# Tuning an antibody against a bacterial HPr domain, one swap at a time

An arginine projects from a helix of the target, a bacterial HPr domain-containing protein, and meets both chains of an antibody Fv. Around it lie a tyrosine, several polar side chains and a nonpolar patch of methionine, leucine and isoleucine. Every structure and every verdict on binding here comes from computation, not experiment.

Target sequence: MVKEIMLHSAEDLRQFMYLAMQSVEDIGVHTVEGKIADAKSILGLMALDYNKPVRVVTEDPHFLKQIDRWAE

Starting antibody: VH: QVQLVQSGAEVKKPGASVKVSCKASGYTFTDHFINWMRQAPGQGLEWMGWIVPKTGFTTYADKFQGRVTFTLDTSISTAYMELSRLRSDDTAVYYCARTLVEDGLRLGFDIWGQGTLVTVSS VL: DVVMTQSPLSLPVTLGQPASISCRSSQSNPLLLELASFHWYLQKPGQSPQLLIYERSKRASGVPDRFSGSGSGTDFTLKISRVEAEDVGVYYCMQQLEDSATFGQGTKLEIK

Predicted structure:
């Protein structure tokens, strides 16, 4: 399952990671450039470009609903 | 009332292990991370890591990686910290604390356990 | 690893006078600094630490308004407008990230 989101600030990223750490499922974050990070890893997420939307890939439908706040 | 109650003081010999419990009450245990800290006599606070009760996901500070293990029993709202291969410089008061949660964001440690003195001596 | 440096380490204060404690993060990565949050704790003699200030400037529940926090970037300050006897103890700053937390060395506040 996939959802496209835009994270606009460090505050958004902190809240996103908090939600991801509450999920028992793997959560991947993919950029248009093809980079992939684990949503539960601060170092992985820091390597991504947030000036563009990212694709969130997971099997957790509850998490996907929680991140609707950042869907544009 | 929200509280964290820890197990009692321990006296150990070098090379042994110790397991400290931290029982939560008055809140939904799975809504907050549990952190572990220690404080050696006359010294400052040192963060050891945290555990996510909902998932069992753990993060350990580099200094303790390989010697510390955090576990849970969610059925009794209890977190555990086990430190192995004890040395005399592991003598400290060990604390658990929950994270403050505000609007889905974790912000500092708002409730602390009373502390557990672990003494390691030959 | 990040180091949190407090100043002063010992702070004798006359009752009723103001007090100020500084804290500096060694965090050099601008993005990690933006992601970090910063907090203050008080450990009164014989007690567990208690949260005073979170997110640089927000007072925790039950904390008197004579305590205030401020700061930006790597530097932040805890102020007590008028020290009372119950304020005695060791004050710790802390930097928090999602996968780490680092305390300062502590500042021992005493009444002289």

Antibody residues are labelled heavy or light and numbered sequentially along each chain. Each variant makes one swap in the parent sequence, meaning the best design so far, and is compared with it.

## 1. Heavy L105H

Heavy Leu105, in CDR-H3, rests against target Arg14 and Gln15. Introduced into the parent sequence, L105H produces no net change in predicted binding, so leucine stays.

The histidine touches and hydrogen bonds to target Glu11. Elsewhere, heavy Thr55 gains a hydrogen bond to the backbone of target Met21, while light Glu55 loses its salt bridge with target Arg14. These gains and losses may cancel.

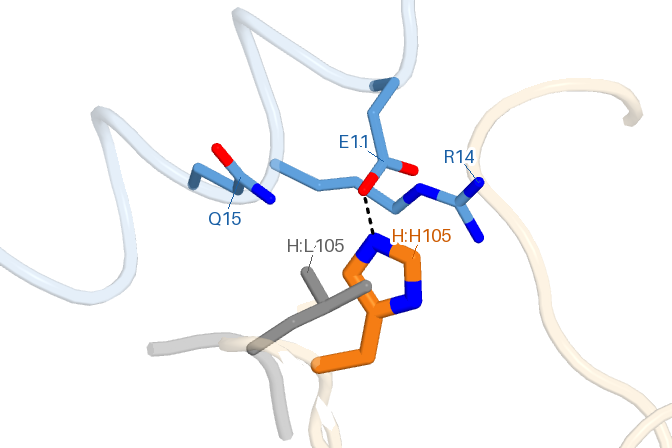
Heavy L105H, with the old side chain in gray, the new one in orange, and target Glu11, Arg14 and Gln15 in blue. The close-ups each come from a single predicted structure, whose polar contacts are dashed; the description keeps to bonds found in a majority of the models.

## 2. Heavy K54Y

Heavy Lys54, in CDR-H2, lies against target Gln22. Computed binding strength for the K54Y variant seems level with the parent sequence, which keeps its lysine.

The tyrosine only grazes Gln22, so its ring probably buries too little surface to offer an advantage.

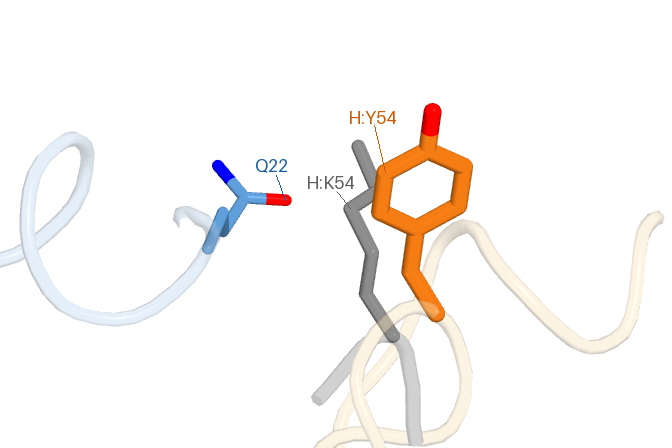
Heavy K54Y beside target Gln22.

## 3. Heavy V52W

Heavy Val52, also in CDR-H2, brushes target Met21 and Gln22. In the V52W variant, predicted recognition of the target is poorer than in the parent sequence, and the swap is dropped.

The complex cannot be modelled reliably. A bulky indole may fit badly in a space suited to compact valine.

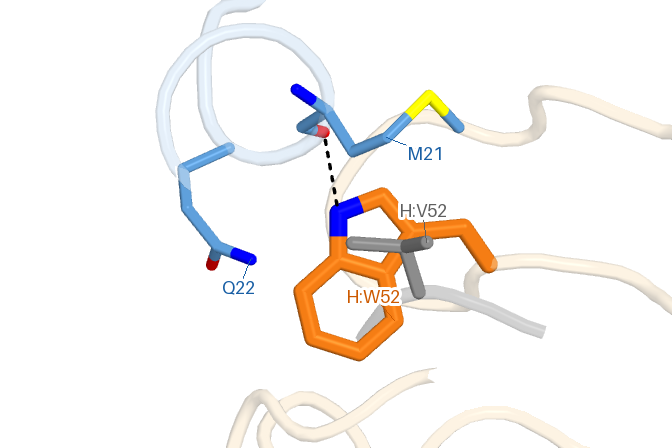
Heavy V52W with target Met21 and Gln22.

## 4. Light E34D

Light Glu34, in CDR-L1, makes marginal contact with target Ala10 and Arg14. The E34D variant shows essentially unchanged binding in the prediction, so glutamate remains.

The aspartate forms a backbone hydrogen bond with Arg14. Keeping the charge while shortening a loosely engaged side chain probably alters little overall.

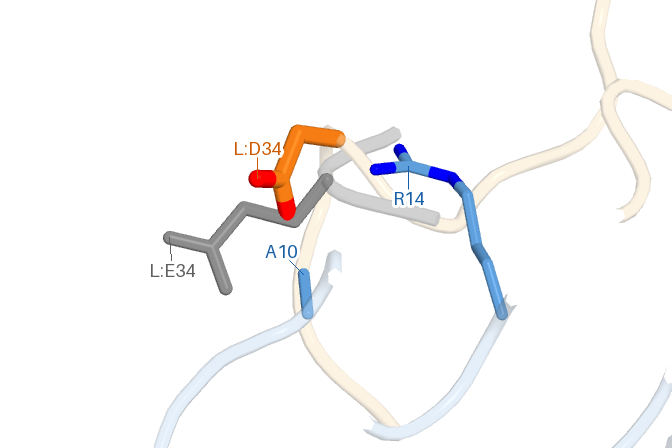
Light E34D near target Ala10 and Arg14.

## 5. Heavy F33P

Heavy Phe33, in CDR-H1, leans on target Met21. My read on F33P is that it probably brings a large gain in predicted affinity, and this variant becomes the parent sequence.

The proline sits against target Tyr18. Heavy Thr55 also gains a hydrogen bond to the backbone of target Met21, and heavy Leu105 reaches target Glu11. Proline rings stack well on aromatic faces and restrict backbone motion. Either effect could help, as could removing a large ring and letting neighbouring loops settle.

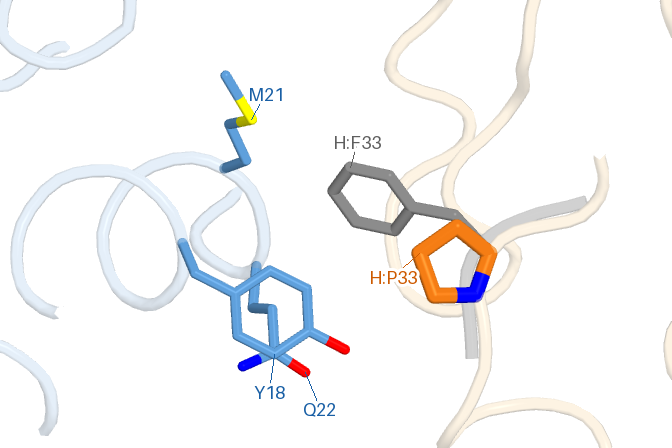
Heavy F33P with target Tyr18, Met21 and Gln22.

## 6. Light L35K

Light Leu35, in CDR-L1, nestles among target Ala10, Leu13 and Ile42. After L35K, the antibody is expected to hold the target far more loosely than the parent sequence does, so leucine is retained.

No dependable binding arrangement emerges. Lysine would bring a charge into a nonpolar patch close to the positive target Arg14, which is likely to be costly.

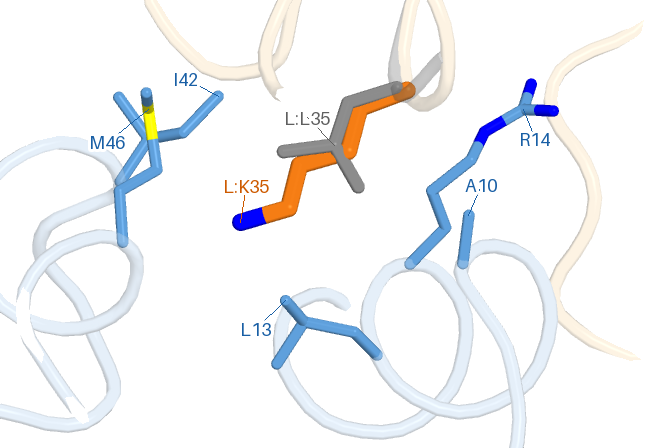
Light L35K laid onto the earlier design's pose, with target Ala10, Leu13, Arg14, Ile42 and Met46.

## 7. Light D99Y

Light Asp99, in CDR-L3, contacts target Ile42. Placed in the parent sequence, D99Y produces a large loss in computed binding and is not kept.

The antibody's position on the target becomes uncertain. A nonpolar neighbour might seem to invite an aromatic ring, but tyrosine may be too large here, or aspartate may help shape the loop.

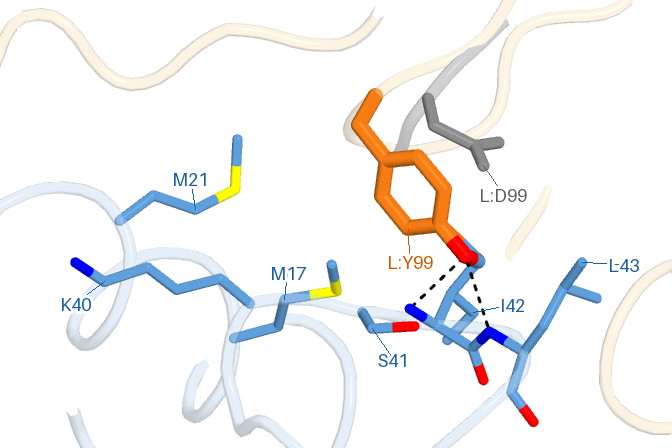
Light D99Y with target Met17, Met21, Lys40, Ser41, Ile42 and Leu43.

## 8. Heavy L105Q

Heavy Leu105 now lies across target Glu11, Arg14 and Gln15. Predicted binding strength for the L105Q variant seems far lower than for the parent sequence, which stays as it is.

There is no trustworthy structure to inspect. Leucine may cover the carbon stems of these polar target residues better than flexible, polar glutamine can. Histidine, tolerated in an earlier parent sequence, at least offers a ring for packing.

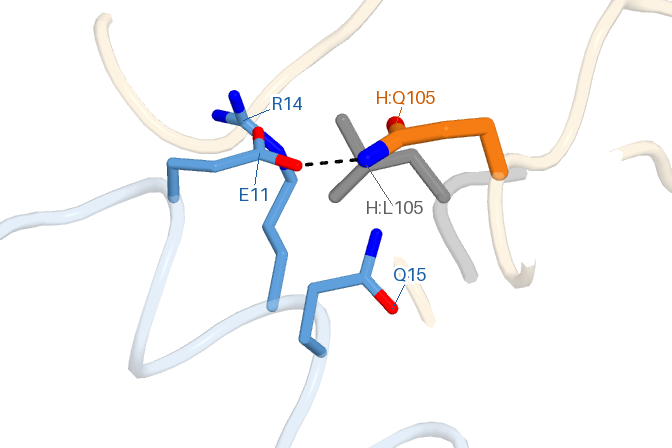
Heavy L105Q beside target Glu11, Arg14 and Gln15.

## 9. Heavy T55S

Heavy Thr55, in CDR-H2, hydrogen bonds to the backbone of target Met21 and touches target Gln22, Ser23 and Val24. In the T55S variant, modelled recognition of the target improves over the parent sequence, and the swap is carried forward.

Serine keeps the hydrogen bond and the contacts with Gln22 and Val24, while heavy Val52 now presses against target Gln22. Removing a methyl group while keeping the hydroxyl may let the loop fit more closely where the target helix ends.

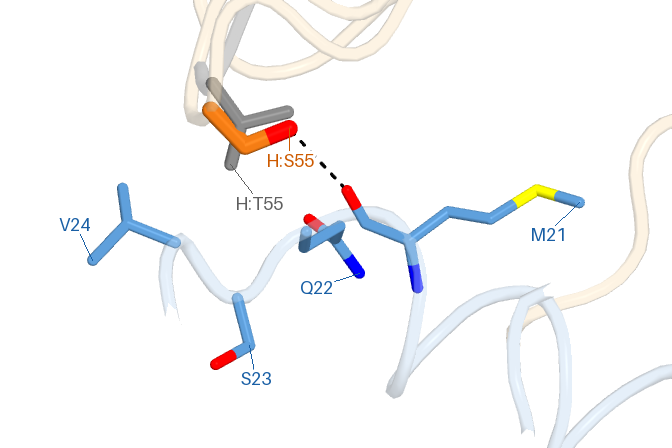
Heavy T55S with target Met21, Gln22, Ser23 and Val24.

## 10. Heavy V101A

Heavy Val101, in CDR-H3, sits against target Tyr18. The V101A variant shows poorer predicted binding, so valine stays.

Alanine still touches Tyr18, and heavy Ser55 adds a contact with target Ser23. A lone methyl group probably covers less of the tyrosine ring, so the contact can persist while contributing less.

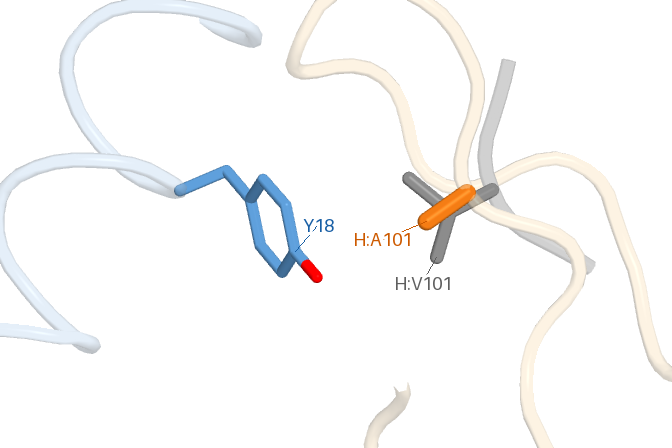
Heavy V101A beside target Tyr18.

## 11. Light L31F

Light Leu31, in CDR-L1, touches target Met46. I read L31F as a probable gain in computed affinity, and it joins the parent sequence.

Phenylalanine keeps the Met46 contact and extends to target Leu13 and Tyr50. Across the interface, heavy Lys54 gains a hydrogen bond to target Gln22. The broad ring likely covers hydrophobic surface that leucine cannot reach.

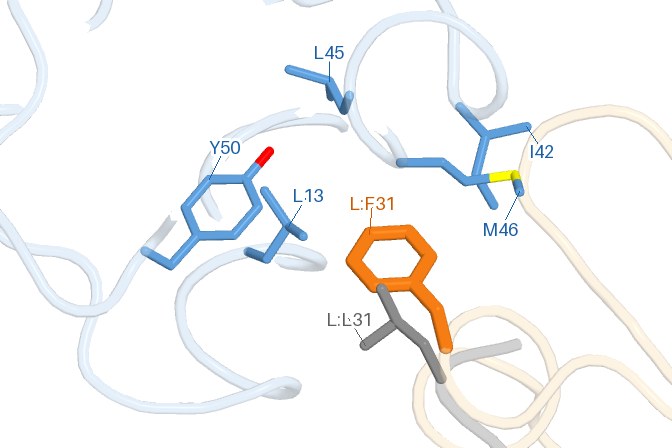
Light L31F with target Leu13, Ile42, Leu45, Met46 and Tyr50.

## 12. Light L35F

Light Leu35 now contacts target Ala10, Leu13, Arg14 and Ile42. After L35F, the antibody is predicted to grip the target much more loosely than the parent sequence does, and the swap is discarded.

The ring keeps Arg14 and Ile42 but trades Ala10 and Leu13 for target Met17 and Met21. Light Phe31 loses target Leu13 and Tyr50, and heavy Val52 loses target Met21. The extra bulk appears to shift the antibody at the expense of packing elsewhere.

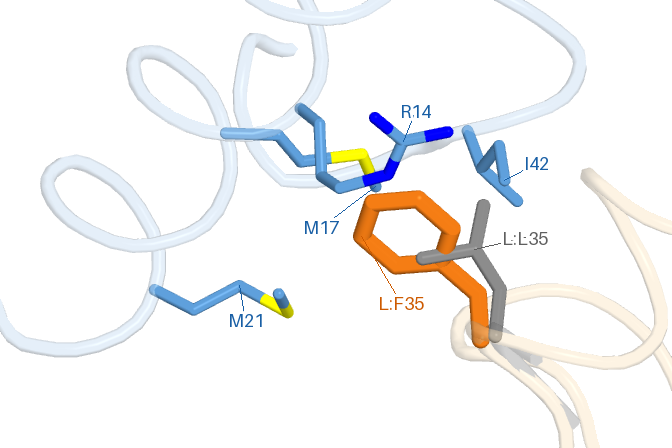
Light L35F, with the old antibody laid onto the new pose, beside target Arg14, Met17, Met21 and Ile42.

## 13. Heavy D103S

Heavy Asp103, in CDR-H3, makes a backbone hydrogen bond with target Gln15. Introduced into the parent sequence, D103S produces a steep loss in predicted binding, so aspartate remains.

The variant has no convincing placement on the target. The backbone contact alone does not explain so large an effect, though aspartate may help hold the loop in shape.

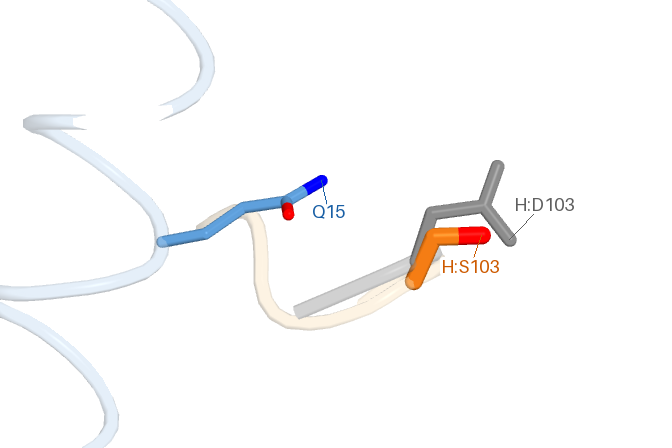
Heavy D103S near target Gln15.

## 14. Heavy S55M

Heavy Ser55 hydrogen bonds to the backbone of target Met21 and lies against target Gln22 and Val24. Modelled binding strength for the S55M variant seems far below that of the parent sequence, which keeps serine.

The bound structure is too uncertain to read. Methionine lacks the hydroxyl and is much longer, so it probably both forfeits the hydrogen bond and crowds the target.

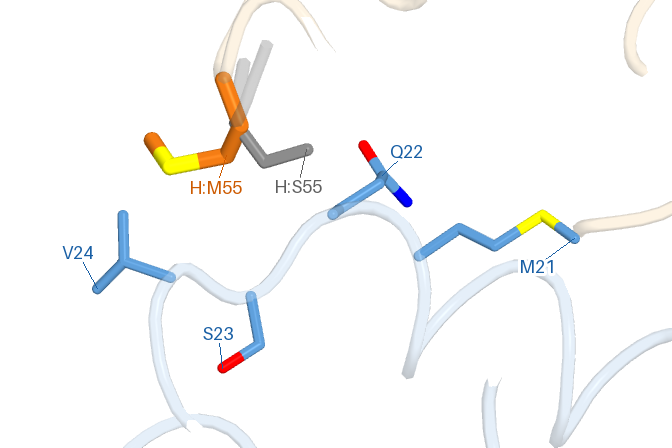
Heavy S55M with target Met21, Gln22, Ser23 and Val24.

## 15. Heavy D31G

Heavy Asp31, in CDR-H1, only skims target Tyr18. In the D31G variant, computed recognition of the target is far poorer than in the parent sequence, and the swap is left behind.

No reliable complex results, and such a faint contact cannot account for that. Glycine's flexibility might unsettle the loop that carries heavy Pro33.

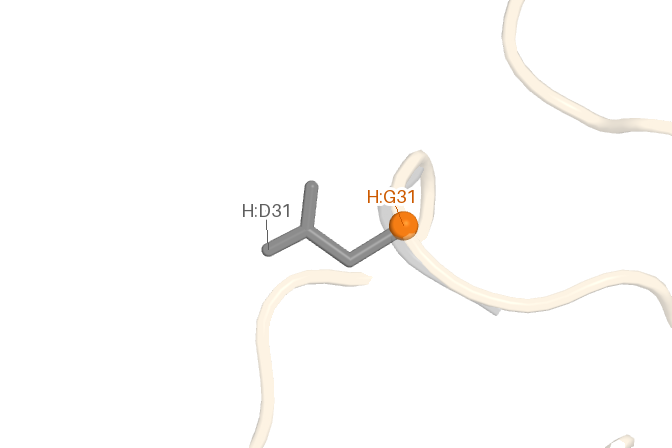
Heavy D31G laid onto the earlier design's pose, with no target residue close enough to be drawn.

## 16. Light S37Y

Light Ser37, in CDR-L1, is just within reach of target Arg14. The S37Y variant shows poorer binding in the prediction, so serine stays.

Tyrosine lies against Arg14, and light Glu34 gains a backbone hydrogen bond with the same arginine. These added contacts leave the loss unexplained, a reminder that more contact need not mean a better fit.

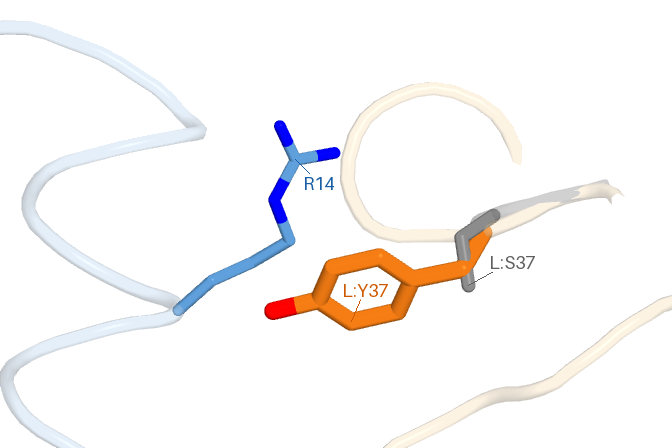
Light S37Y beside target Arg14.

## 17. Heavy S55N

Heavy Ser55 still touches target Gln22 and Val24 and bonds to the backbone of target Met21. My read on S55N is a probable large loss in predicted affinity, leaving the parent sequence unchanged.

Asparagine hydrogen bonds to the target backbone at Met21, Gln22 and Ser23 and still rests on Gln22. However, it gives up Val24, and heavy Val52 loses target Met21. The larger amide may prop the loop away, costing more in packing than its hydrogen bonds return.

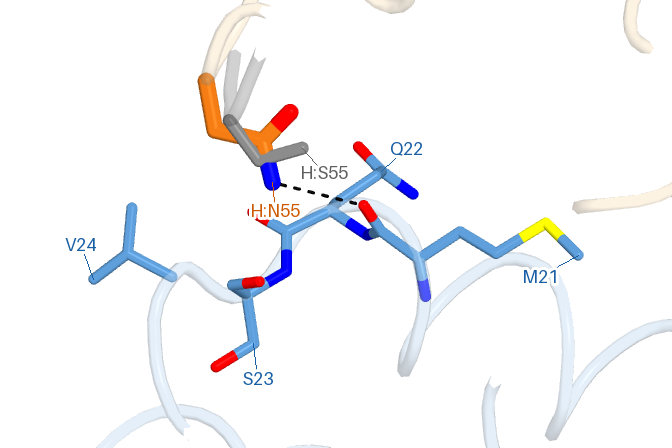
Heavy S55N with target Met21, Gln22, Ser23 and Val24.

## 18. Heavy V52L

Heavy Val52 now fits against target Met21 and Gln22. After V52L, the antibody is expected to hold on far more loosely than the parent sequence does, so valine is kept.

Leucine retains only Met21, and heavy Lys54 loses its hydrogen bond to target Gln22. Since tryptophan also fares poorly, this position likely suits valine's short, branched shape.

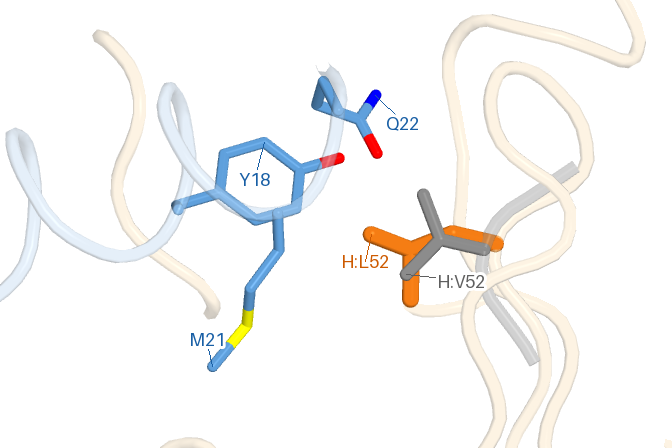
Heavy V52L with target Tyr18, Met21 and Gln22.

## The resulting design

The best design combines heavy F33P, heavy T55S and light L31F. Its predicted binding is far better than that of the starting antibody, and its interface is modelled with confidence.

Final antibody: VH: QVQLVQSGAEVKKPGASVKVSCKASGYTFTDHPINWMRQAPGQGLEWMGWIVPKSGFTTYADKFQGRVTFTLDTSISTAYMELSRLRSDDTAVYYCARTLVEDGLRLGFDIWGQGTLVTVSS VL: DVVMTQSPLSLPVTLGQPASISCRSSQSNPFLLELASFHWYLQKPGQSPQLLIYERSKRASGVPDRFSGSGSGTDFTLKISRVEAEDVGVYYCMQQLEDSATFGQGTKLEIK

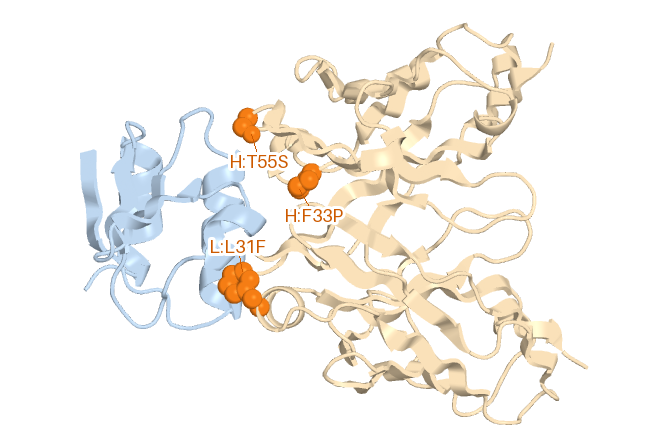
The whole final complex, with the target in pale blue, the antibody in pale orange and the side chains that differ from the start as orange spheres.

## What this target wants from a binder

On the light chain, the predictions favor well-fitted hydrophobic side chains over target Leu13, Ile42 and Met46. Light Phe31 supplies aromatic reach, alongside light Leu32 and Leu35. Light position 35 prefers leucine to either a positive charge or a ring.

Along the target helix, they favor compact nonpolar cover for target Tyr18 from heavy Pro33 and Val101, with heavy Leu105 spanning target Glu11, Arg14 and Gln15. Light Glu55 provides an acidic partner for that arginine.

At the end of the helix, they favor small side chains: valine at heavy position 52, and serine at heavy position 55 to bond with the backbone of target Met21. Heavy Trp50 and Phe57 also flank that methionine, although no swap tests them.

The predictions argue against enlarging heavy positions 52 and 55, shrinking heavy Val101, placing glutamine at heavy position 105, or putting tyrosine at light position 37 or 99. They also favor keeping heavy Asp31 and Asp103, modest as their contacts look. A new contact is most promising when the packing around it survives.